# A nanobody against circovirus truncated ORF1

Target, truncated ORF1 from Circovirus: MPSKKSGRSGPQPHKRWVFTLNNPSEDERKKIRELPISLFDYFIVGEEGNEEGRTPHLQGFANFVKKQTFNKVKWYFGARCHIEKAKGTDQQNKEYCSKEGNLLIECGAPYYSFRV

Starting nanobody, numbered sequentially: QVQLQESGGGLVQAGGSLRLSCAASGGTFSRYDMAWFRQAPGKAREFAAGINADGDYTDYEDSVKGRFTISRDNAKNTMYLQMNSLKPEDTAVYYCAASEHRFPFMLTSEDFYQYWGKGTQVTVSS

The two are predicted to dock like this:
């Protein structure tokens, strides 16, 4: 039977993921901030859009120690997160997620190459 | 509060070309990642092409790669979609979309975008 969750194909687990979360609640921010750091080789989440006239949001990148399925990543980050398989290097994602200088969390170290 | 208006749609024979435009007003255009989505009758809206705020990163749905070219002119607050070698399968309403989040690795996700145009019809006859 087709999946009910998103219509996204591919039960294949992947190591590296990006996400956004619009209008995060304090509970949603706490859930992400309190994830075990041992899950990640690298994890960074920026907080953006808190100025007047903008949409508050989280913007994140995760390089998990172990490959994760889409459903597992949703479970970790929260059902309202919009997630995708990552593109770009860990360093490029760090630059995008930290561009406004306000981090919810950062742990581990970004990989220097695509040979992960 | 950016407002987006598409233009350039119409009827064209298979193998032909069209150029869509998306004009933006009411915001700082150069701050937005932008995309074109399309919706054929009876189908879900799907990503076609996207471009980051600076214009130096693009992404394309596989079915349009090599035939469609997205571009932007930040001085004119306008994004374009050049569509070549059109096929009947390209028939759809085309929507422009903008995101204030500036994260081009999310360009393909419909939920990434906060602002949407009303759409322009493209019809490709065989």
């Amino acid at each position: 039977m087709p999946s009910k969750k998103s219509g996204r194909s591919g039960p294949q687990p992947h190591k590296r993921w990006v996400f956004t979360l619009n209008n995060p609640s304090e509970d949603e921010r706490k859930k992400i901030r309190e994830l075990p750091i041992s899950l990640f080789d690298y994890f960074i989440v920026g907080e953006e859009g808190n100025e007047e006239g903008r949409t508050p949001h989280l913007q994140g990148f995760a390089n998990f120690v172990k490959k994760q399925t889409f459903n597992k990543v949703k479970w970790y980050f929260g059902a309202r997160c919009h997630i995708e398989k990552a593109k770009g290097t860990d360093q490029q994602n760090k630059e995008y997620c930290s561009k406004e200088g306000n981090l919810l969390i950062e742990c581990g170290a970004p990989y220097y190459s695509f040979r992960v | 509060q950016v407002q987006l208006q598409e233009s350039g749609g119409g009827l064209v024979q298979a193998g032909g070309s069209l150029r869509l435009s998306c004009a933006a007003s009411g915001g700082t255009f150069s701050r937005y990642d932008m995309a074109w989505f399309r919706q054929a009758p009876g189908k879900a809206r799907e990503f076609a092409a996207g471009i980051n705020a600076d214009g130096d990163y693009t992404d394309y749905e596989d079915s349009v790669k090599g035939r469609f070219t997205i571009s932007r002119d930040n001085a004119k607050n306008t994004m374009y979609l050049q569509m070549n070698s059109l096929k009947p399968e390209d028939t759809a309403v085309y929507y422009c979309a903008a995101s204030e989040h500036r994260f081009p690795f999310m360009l393909t996700s419909e939920d990434f975008y906060q602002y949407w145009g009303k759409g322009t019809q493209v019809t490709v006859s065989s």

All structures and binding outcomes here are computed predictions, not measurements.

## CDR3 positions 101 to 105

The first variant is Phe103→Asp + Phe105→Trp. Binder Phe103 rests against target Val18, Gln59 and Tyr96, and binder Phe105 against target Lys87, Gly88, Gln92, Asn93 and Tyr96. Interaction is predicted to be strongly disfavoured relative to the starting design, which remains the incumbent, or best so far. No reliable pose emerges. Burying a charge could be costly, but the mutations are not separated here.

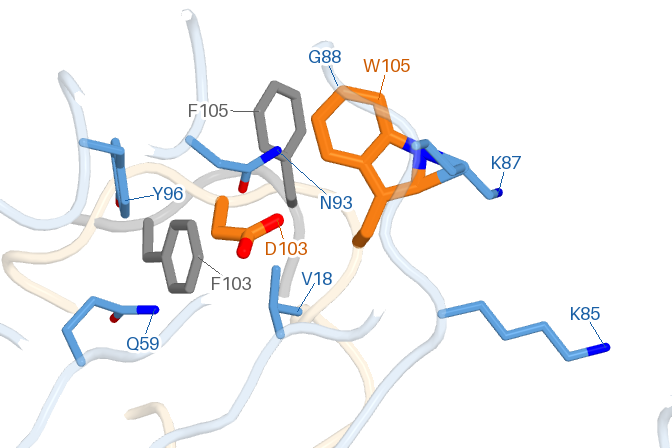
Phe103→Asp + Phe105→Trp near target Val18, Lys87 and Tyr96, with old side chains gray, new ones orange and target residues blue. Only one of the repeated predictions is pictured each time, with dashes for its possible hydrogen bonds; the text counts only contacts that most of the models share.

Phe103→Met alone replaces the ring lying against target Val18, Gln59 and Tyr96. The modelled variant probably binds far worse than the incumbent and cannot be placed with confidence. Methionine is also hydrophobic, so the site may need the flat, rigid shape of phenylalanine.

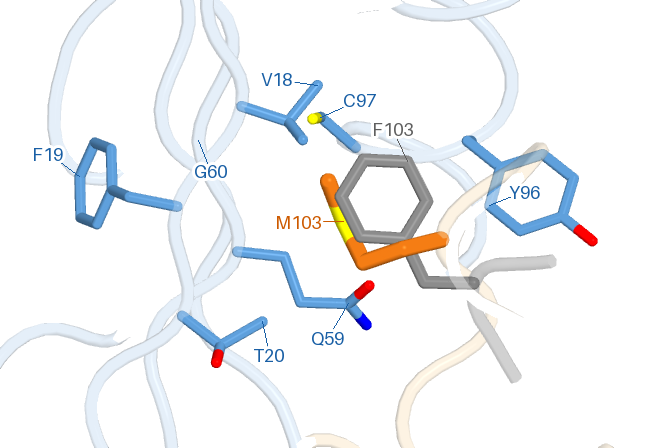
Phe103→Met beside target Val18, Gln59, Tyr96 and Cys97.

His101→Val + Arg102→Gln changes residues whose backbones hydrogen-bond to target Lys99. The histidine also bonds to target Asn22 and His57, and the arginine leans on Lys99. In simulations, the variant binds about as favourably as the incumbent and is not kept. Val101 contacts target Thr20, His57 and Gln59, while Gln102 retains its backbone bond. New packing may offset the lost hydrogen bonds.

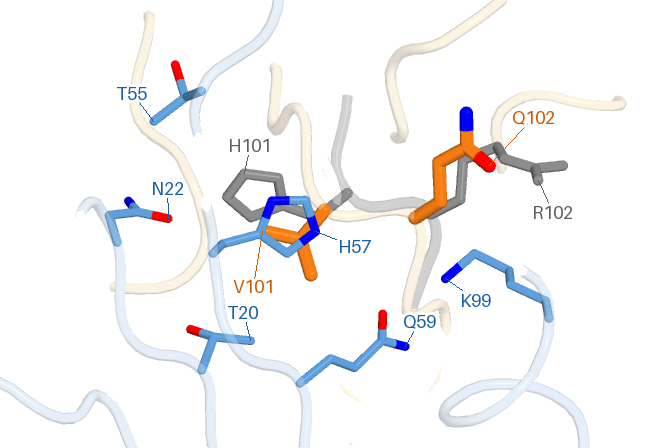
His101→Val + Arg102→Gln with target Thr20, His57 and Lys99.

Phe103→Asn + Pro104→Phe alters neighbours that both touch target Tyr96. The model suggests this may leave the binder far less potent, and gives no dependable pose. A ring at 104 apparently cannot stand in for the one at 103, though losing proline's backbone constraint could also matter.

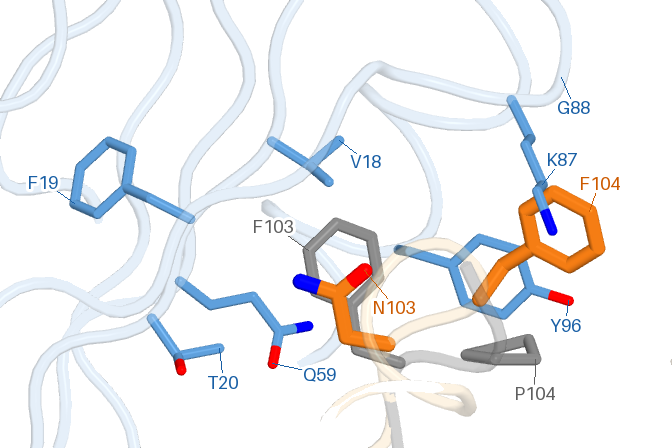
Phe103→Asn + Pro104→Phe overlaid on the earlier pose, near target Val18, Gln59 and Tyr96.

His101→Arg replaces the ring bonded to target Asn22 and His57 with a long, positive side chain. The predicted outcome for engagement is a loss, with the new contacts unresolved. Arginine may be too flexible here, or poorly suited to the neighbourhood of target Arg54.

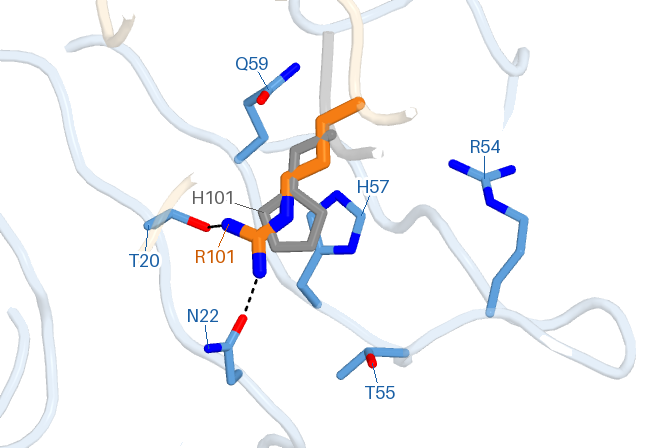
His101→Arg near target Asn22, Arg54 and His57.

His101→Tyr puts a larger ring at the same contact with target Asn22 and His57. Predicted affinity rises, and this variant becomes the incumbent. Tyr101 keeps the hydrogen bonds to target Asn22 and Lys99 and lies against both Asn22 and His57. The broader packing seems to outweigh losing the bond to His57 and another from binder Glu100 to the target Thr55 backbone.

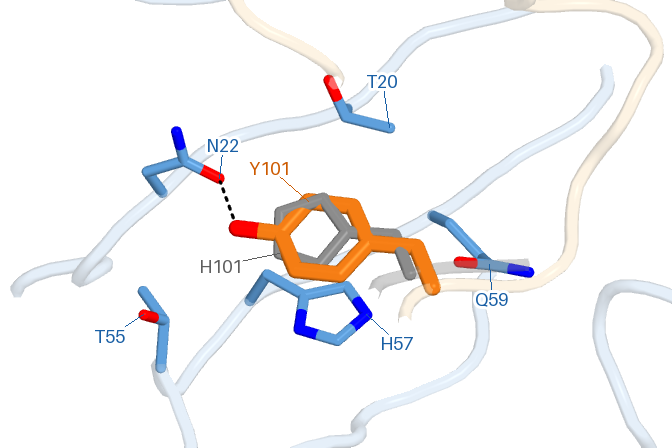
His101→Tyr with target Thr20, Asn22 and His57.

## The wider CDR3 loop and CDR2

Glu100→Ser + Phe103→Gln changes a glutamate now salt-bridged to target Arg54 and the ring against target Val18, Gln59, Tyr96 and Cys97. Interaction is expected to be strongly disfavoured, and the binding geometry is uncertain. This fits the other replacements of Phe103, although the missing salt bridge may contribute.

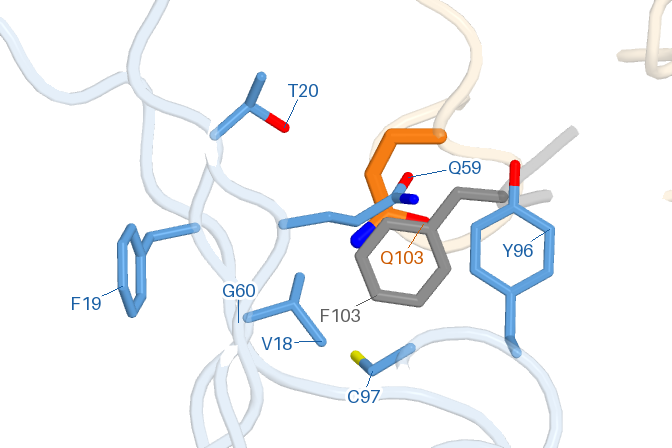
Phe103→Gln among target Val18, Gln59, Tyr96 and Cys97.

Asn52→Lys + Phe105→Tyr alters a CDR2 residue with no consistent target contact and the ring between target Lys87 and Tyr96. By prediction, it probably binds far worse than the incumbent. No trustworthy pose shows why. The added hydroxyl may fit badly, or the new lysine may repel target Lys87.

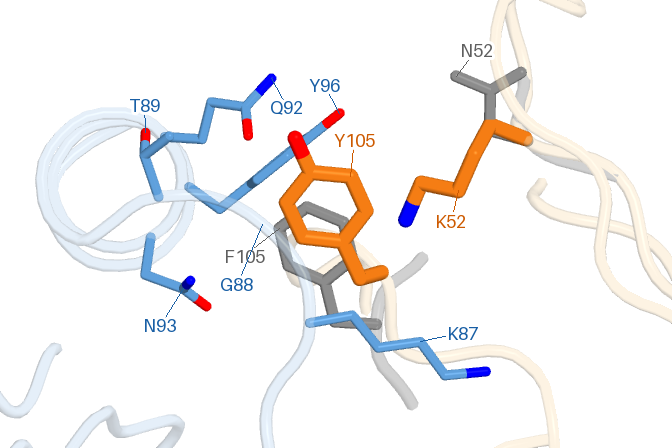
Asn52→Lys + Phe105→Tyr overlaid on the earlier pose, near target Lys87, Asn93 and Tyr96.

Gln114→Thr changes a CDR3 residue that only grazes target Thr55. The simulated variant binds far less favourably and has no well-defined pose. So slight a contact does not explain the result; a branched side chain might disturb the loop's own shape.

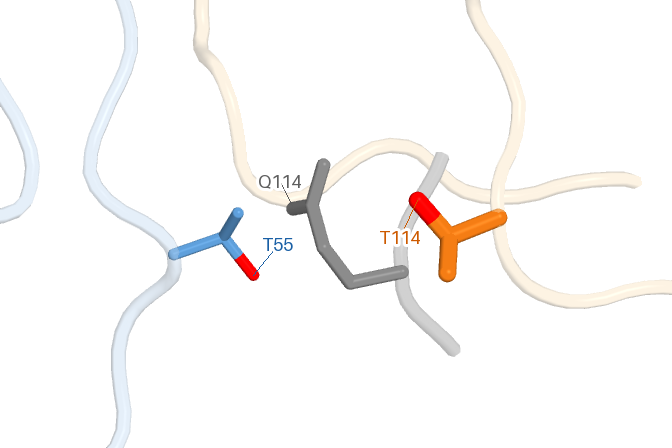
Gln114→Thr beside target Thr55.

Tyr101→His + Phe103→Ser restores histidine beside target Asn22 and His57 and removes the ring against target Val18 and Tyr96. Computation suggests a far less potent binder, with no secure placement. Histidine was only moderately behind tyrosine before, so the serine plausibly adds to the loss.

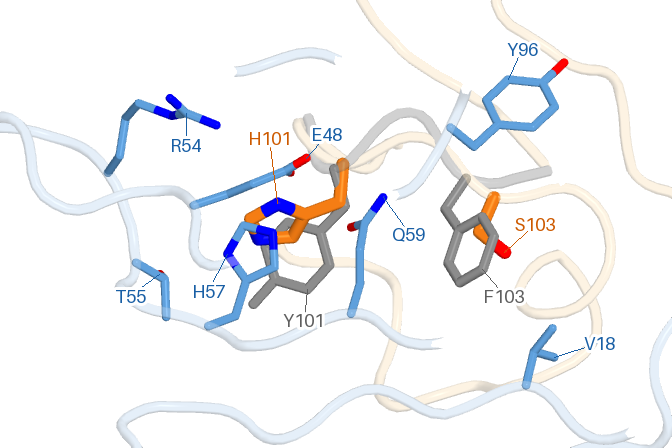
Tyr101→His + Phe103→Ser overlaid on the earlier pose, near target Val18, His57 and Tyr96.

## Around target His82, Glu84 and Lys87

Ser109→Asn enlarges a residue that lightly brushes target His82 and Glu84. The computed outcome for engagement is essentially no change, and the incumbent stays. Asn109 rests against target Glu84 and hydrogen-bonds to it. That bond may only repay the cost of stripping water from both partners.

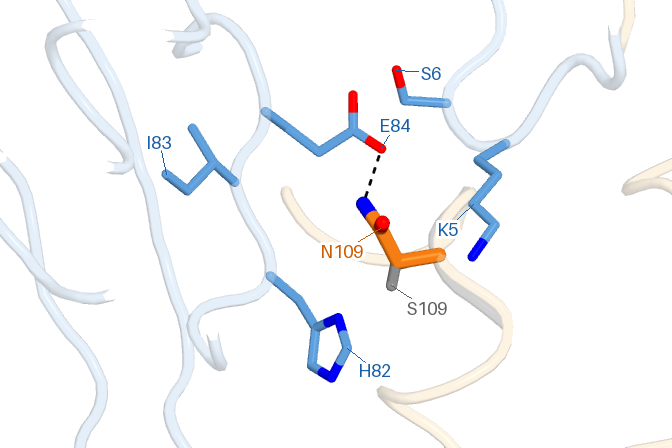
Ser109→Asn with target His82, Ile83 and Glu84.

In Met106→Lys + Asp111→Tyr, the original methionine spreads over target Val18, Phe19, Thr20, His82 and Glu84, and the aspartate hydrogen-bonds to His82. Predicted affinity falls sharply, and no convincing complex forms. A charge on the methionine's packing surface could be responsible, as could added bulk at 111.

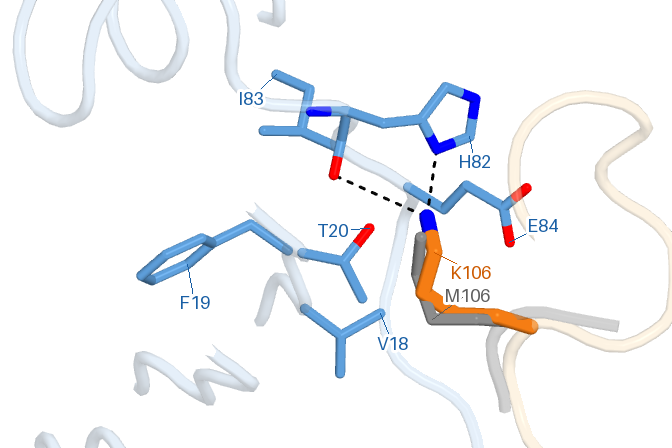
Met106→Lys near target Val18, Thr20, His82 and Glu84.

Thr108→Ser trims a methyl group from a residue hydrogen-bonded to target Glu84. Interaction is predicted to be largely unaffected, and threonine stays. Ser108 makes the same bond, suggesting that the methyl contributes little.

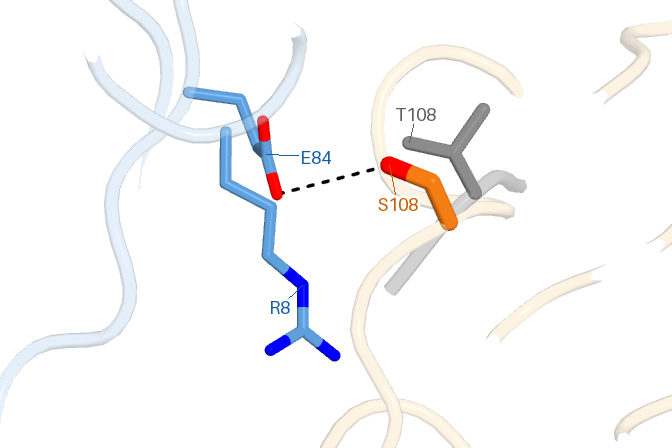
Thr108→Ser with target Arg8 and Glu84.

Asp59→Asn + Phe105→His neutralises the CDR2 residue salt-bridged to target Lys87 and swaps the ring between target Lys87 and Tyr96. In the model, this probably binds far worse than the incumbent, and its contacts cannot be assigned. Either the lost charge pair or the smaller, more polar ring could account for it.

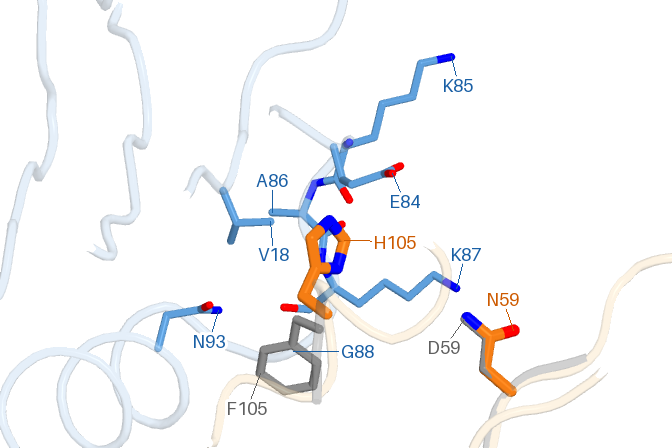
Asp59→Asn + Phe105→His overlaid on the earlier pose, near target Lys87, Gly88 and Asn93.

Tyr57→Ile + Phe105→Trp changes a CDR2 residue in marginal contact with target Lys87 and enlarges the ring between target Lys87 and Tyr96. In simulations it binds about as favourably as the incumbent, which is retained. Ile57 skims target Tyr96. Trp105 contacts target Val18, Lys87, Gly88 and Tyr96, and hydrogen-bonds to Asn93 and the Lys87 backbone. Binder Glu100 also gains packing against target Arg54. Tryptophan can apparently fit, at least alongside Ile57, which makes Asp103 the likelier problem in the first variant.

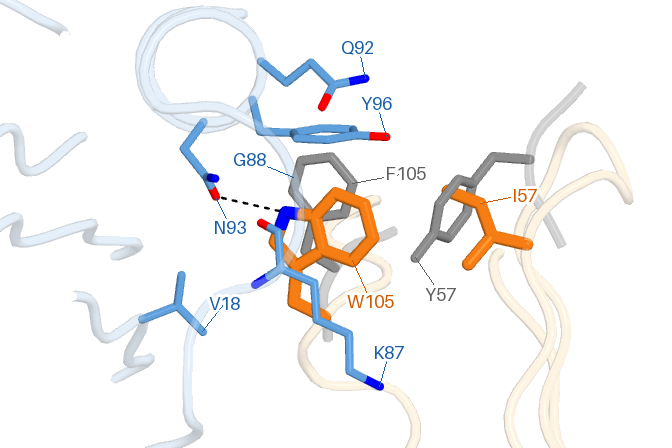
Tyr57→Ile + Phe105→Trp with target Lys87, Asn93 and Tyr96.

## CDR3 positions 108 to 112

Asp111→Gly removes a side chain that touches and hydrogen-bonds to target His82. The prediction is that this may render the binder far more potent, and it joins Tyr101 in the incumbent. The Gly111 backbone bonds to target Asn22. Elsewhere, binder Glu100 settles against target Arg54 and regains its bond to the Thr55 backbone, while binder Ser109 closes on target Glu84. Glycine's small size and backbone freedom may let the whole loop seat better.

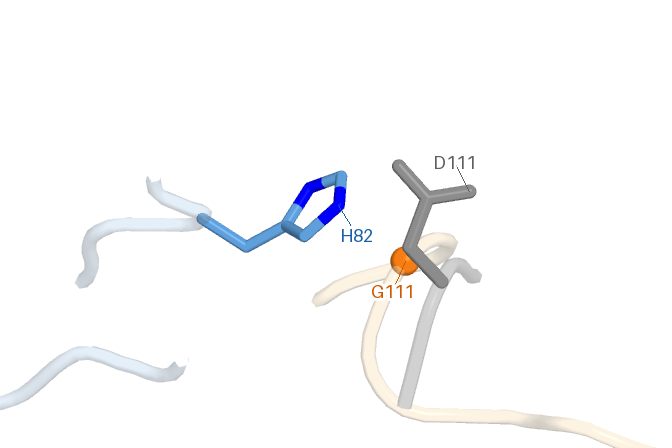
Asp111→Gly beside target His82.

Thr108→Lys + Gly111→Asn replaces the threonine bonded to target Glu84 and the glycine bonded to target Asn22. Computed affinity falls steeply. Lys108 loses the Glu84 bond and sits near the likewise positive target Lys87. Asn111 keeps the backbone bond and engages target His82, much as aspartate did. Repulsion and the loss of glycine are both plausible causes.

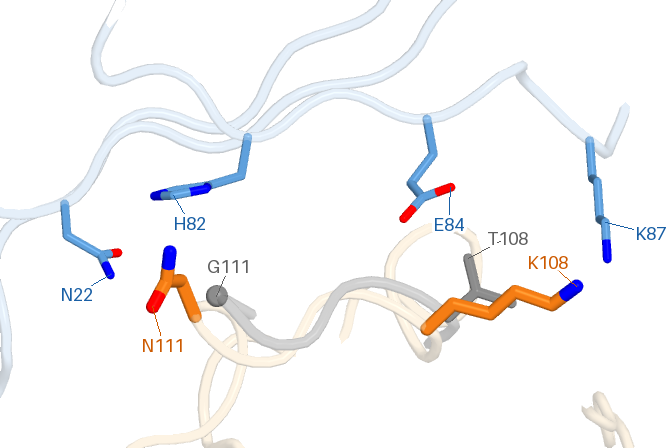
Thr108→Lys + Gly111→Asn with target Asn22, His82, Glu84 and Lys87.

Ser109→Asn + Phe112→Tyr changes a serine now resting on target Glu84 and a ring that scarcely reaches target Thr20. Interaction is predicted to be favoured, and both mutations are kept. Asn109 lies against target His82 and Glu84, hydrogen-bonding to Glu84 and the Ile83 backbone, while Tyr112 presses on target Thr20. These gains seem to outweigh a lost backbone bond from binder Arg102 to target Lys99. Asn109 alone made little difference before Gly111 was present, so the benefit could come from either mutation or their combination.

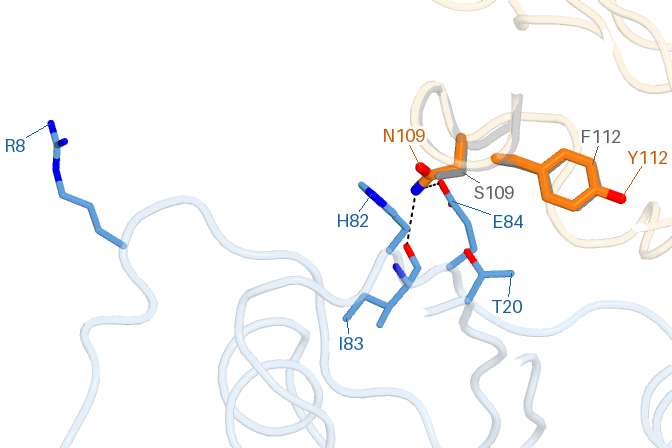
Ser109→Asn + Phe112→Tyr with target Thr20, His82, Ile83 and Glu84.

## The whole interface

The best design overall carries His101→Tyr + Ser109→Asn + Asp111→Gly + Phe112→Tyr. It is predicted to bind far better than the starting nanobody, with a confidently modelled interface.

Final sequence: QVQLQESGGGLVQAGGSLRLSCAASGGTFSRYDMAWFRQAPGKAREFAAGINADGDYTDYEDSVKGRFTISRDNAKNTMYLQMNSLKPEDTAVYYCAASEYRFPFMLTNEGYYQYWGKGTQVTVSS

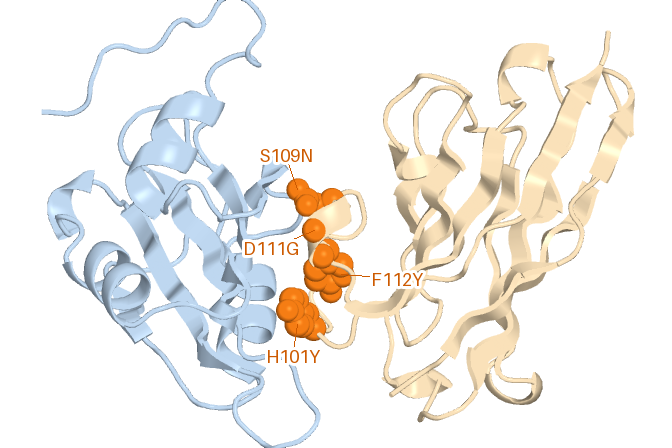
The final complex, with the target pale blue, the binder pale orange and side chains that differ from the start as orange spheres.

The predictions favour a hydrophobic CDR3 core. Binder Phe103, Pro104 and Phe105 gather around Tyr96 on the target helix, while binder Met106 covers the strands bearing target Val18, Thr20 and His82. Phenylalanine is the preferred residue at 103, where even methionine fares badly. Position 105 suits phenylalanine and appears to tolerate tryptophan. Pro104 and Met106 are changed only in paired mutations, so their individual importance is less certain.

Around that core, the models favour tyrosine at 101 against target Asn22 and His57, a small hydroxyl side chain at 108 for target Glu84, and especially glycine at 111. With that glycine present, they prefer Asn109 together with Tyr112. Acidic binder residues Asp59 and Glu100 remain next to target Lys87 and Arg54, respectively.

The predictions argue against replacing Phe103, placing arginine at 101 or placing threonine at 114. They also suggest caution with added positive charge on this lysine-bearing face, although each new lysine comes with another mutation. Finally, an extra hydrogen bond need not improve predicted binding, while removing a bonded side chain can, perhaps by letting the rest of the loop fit.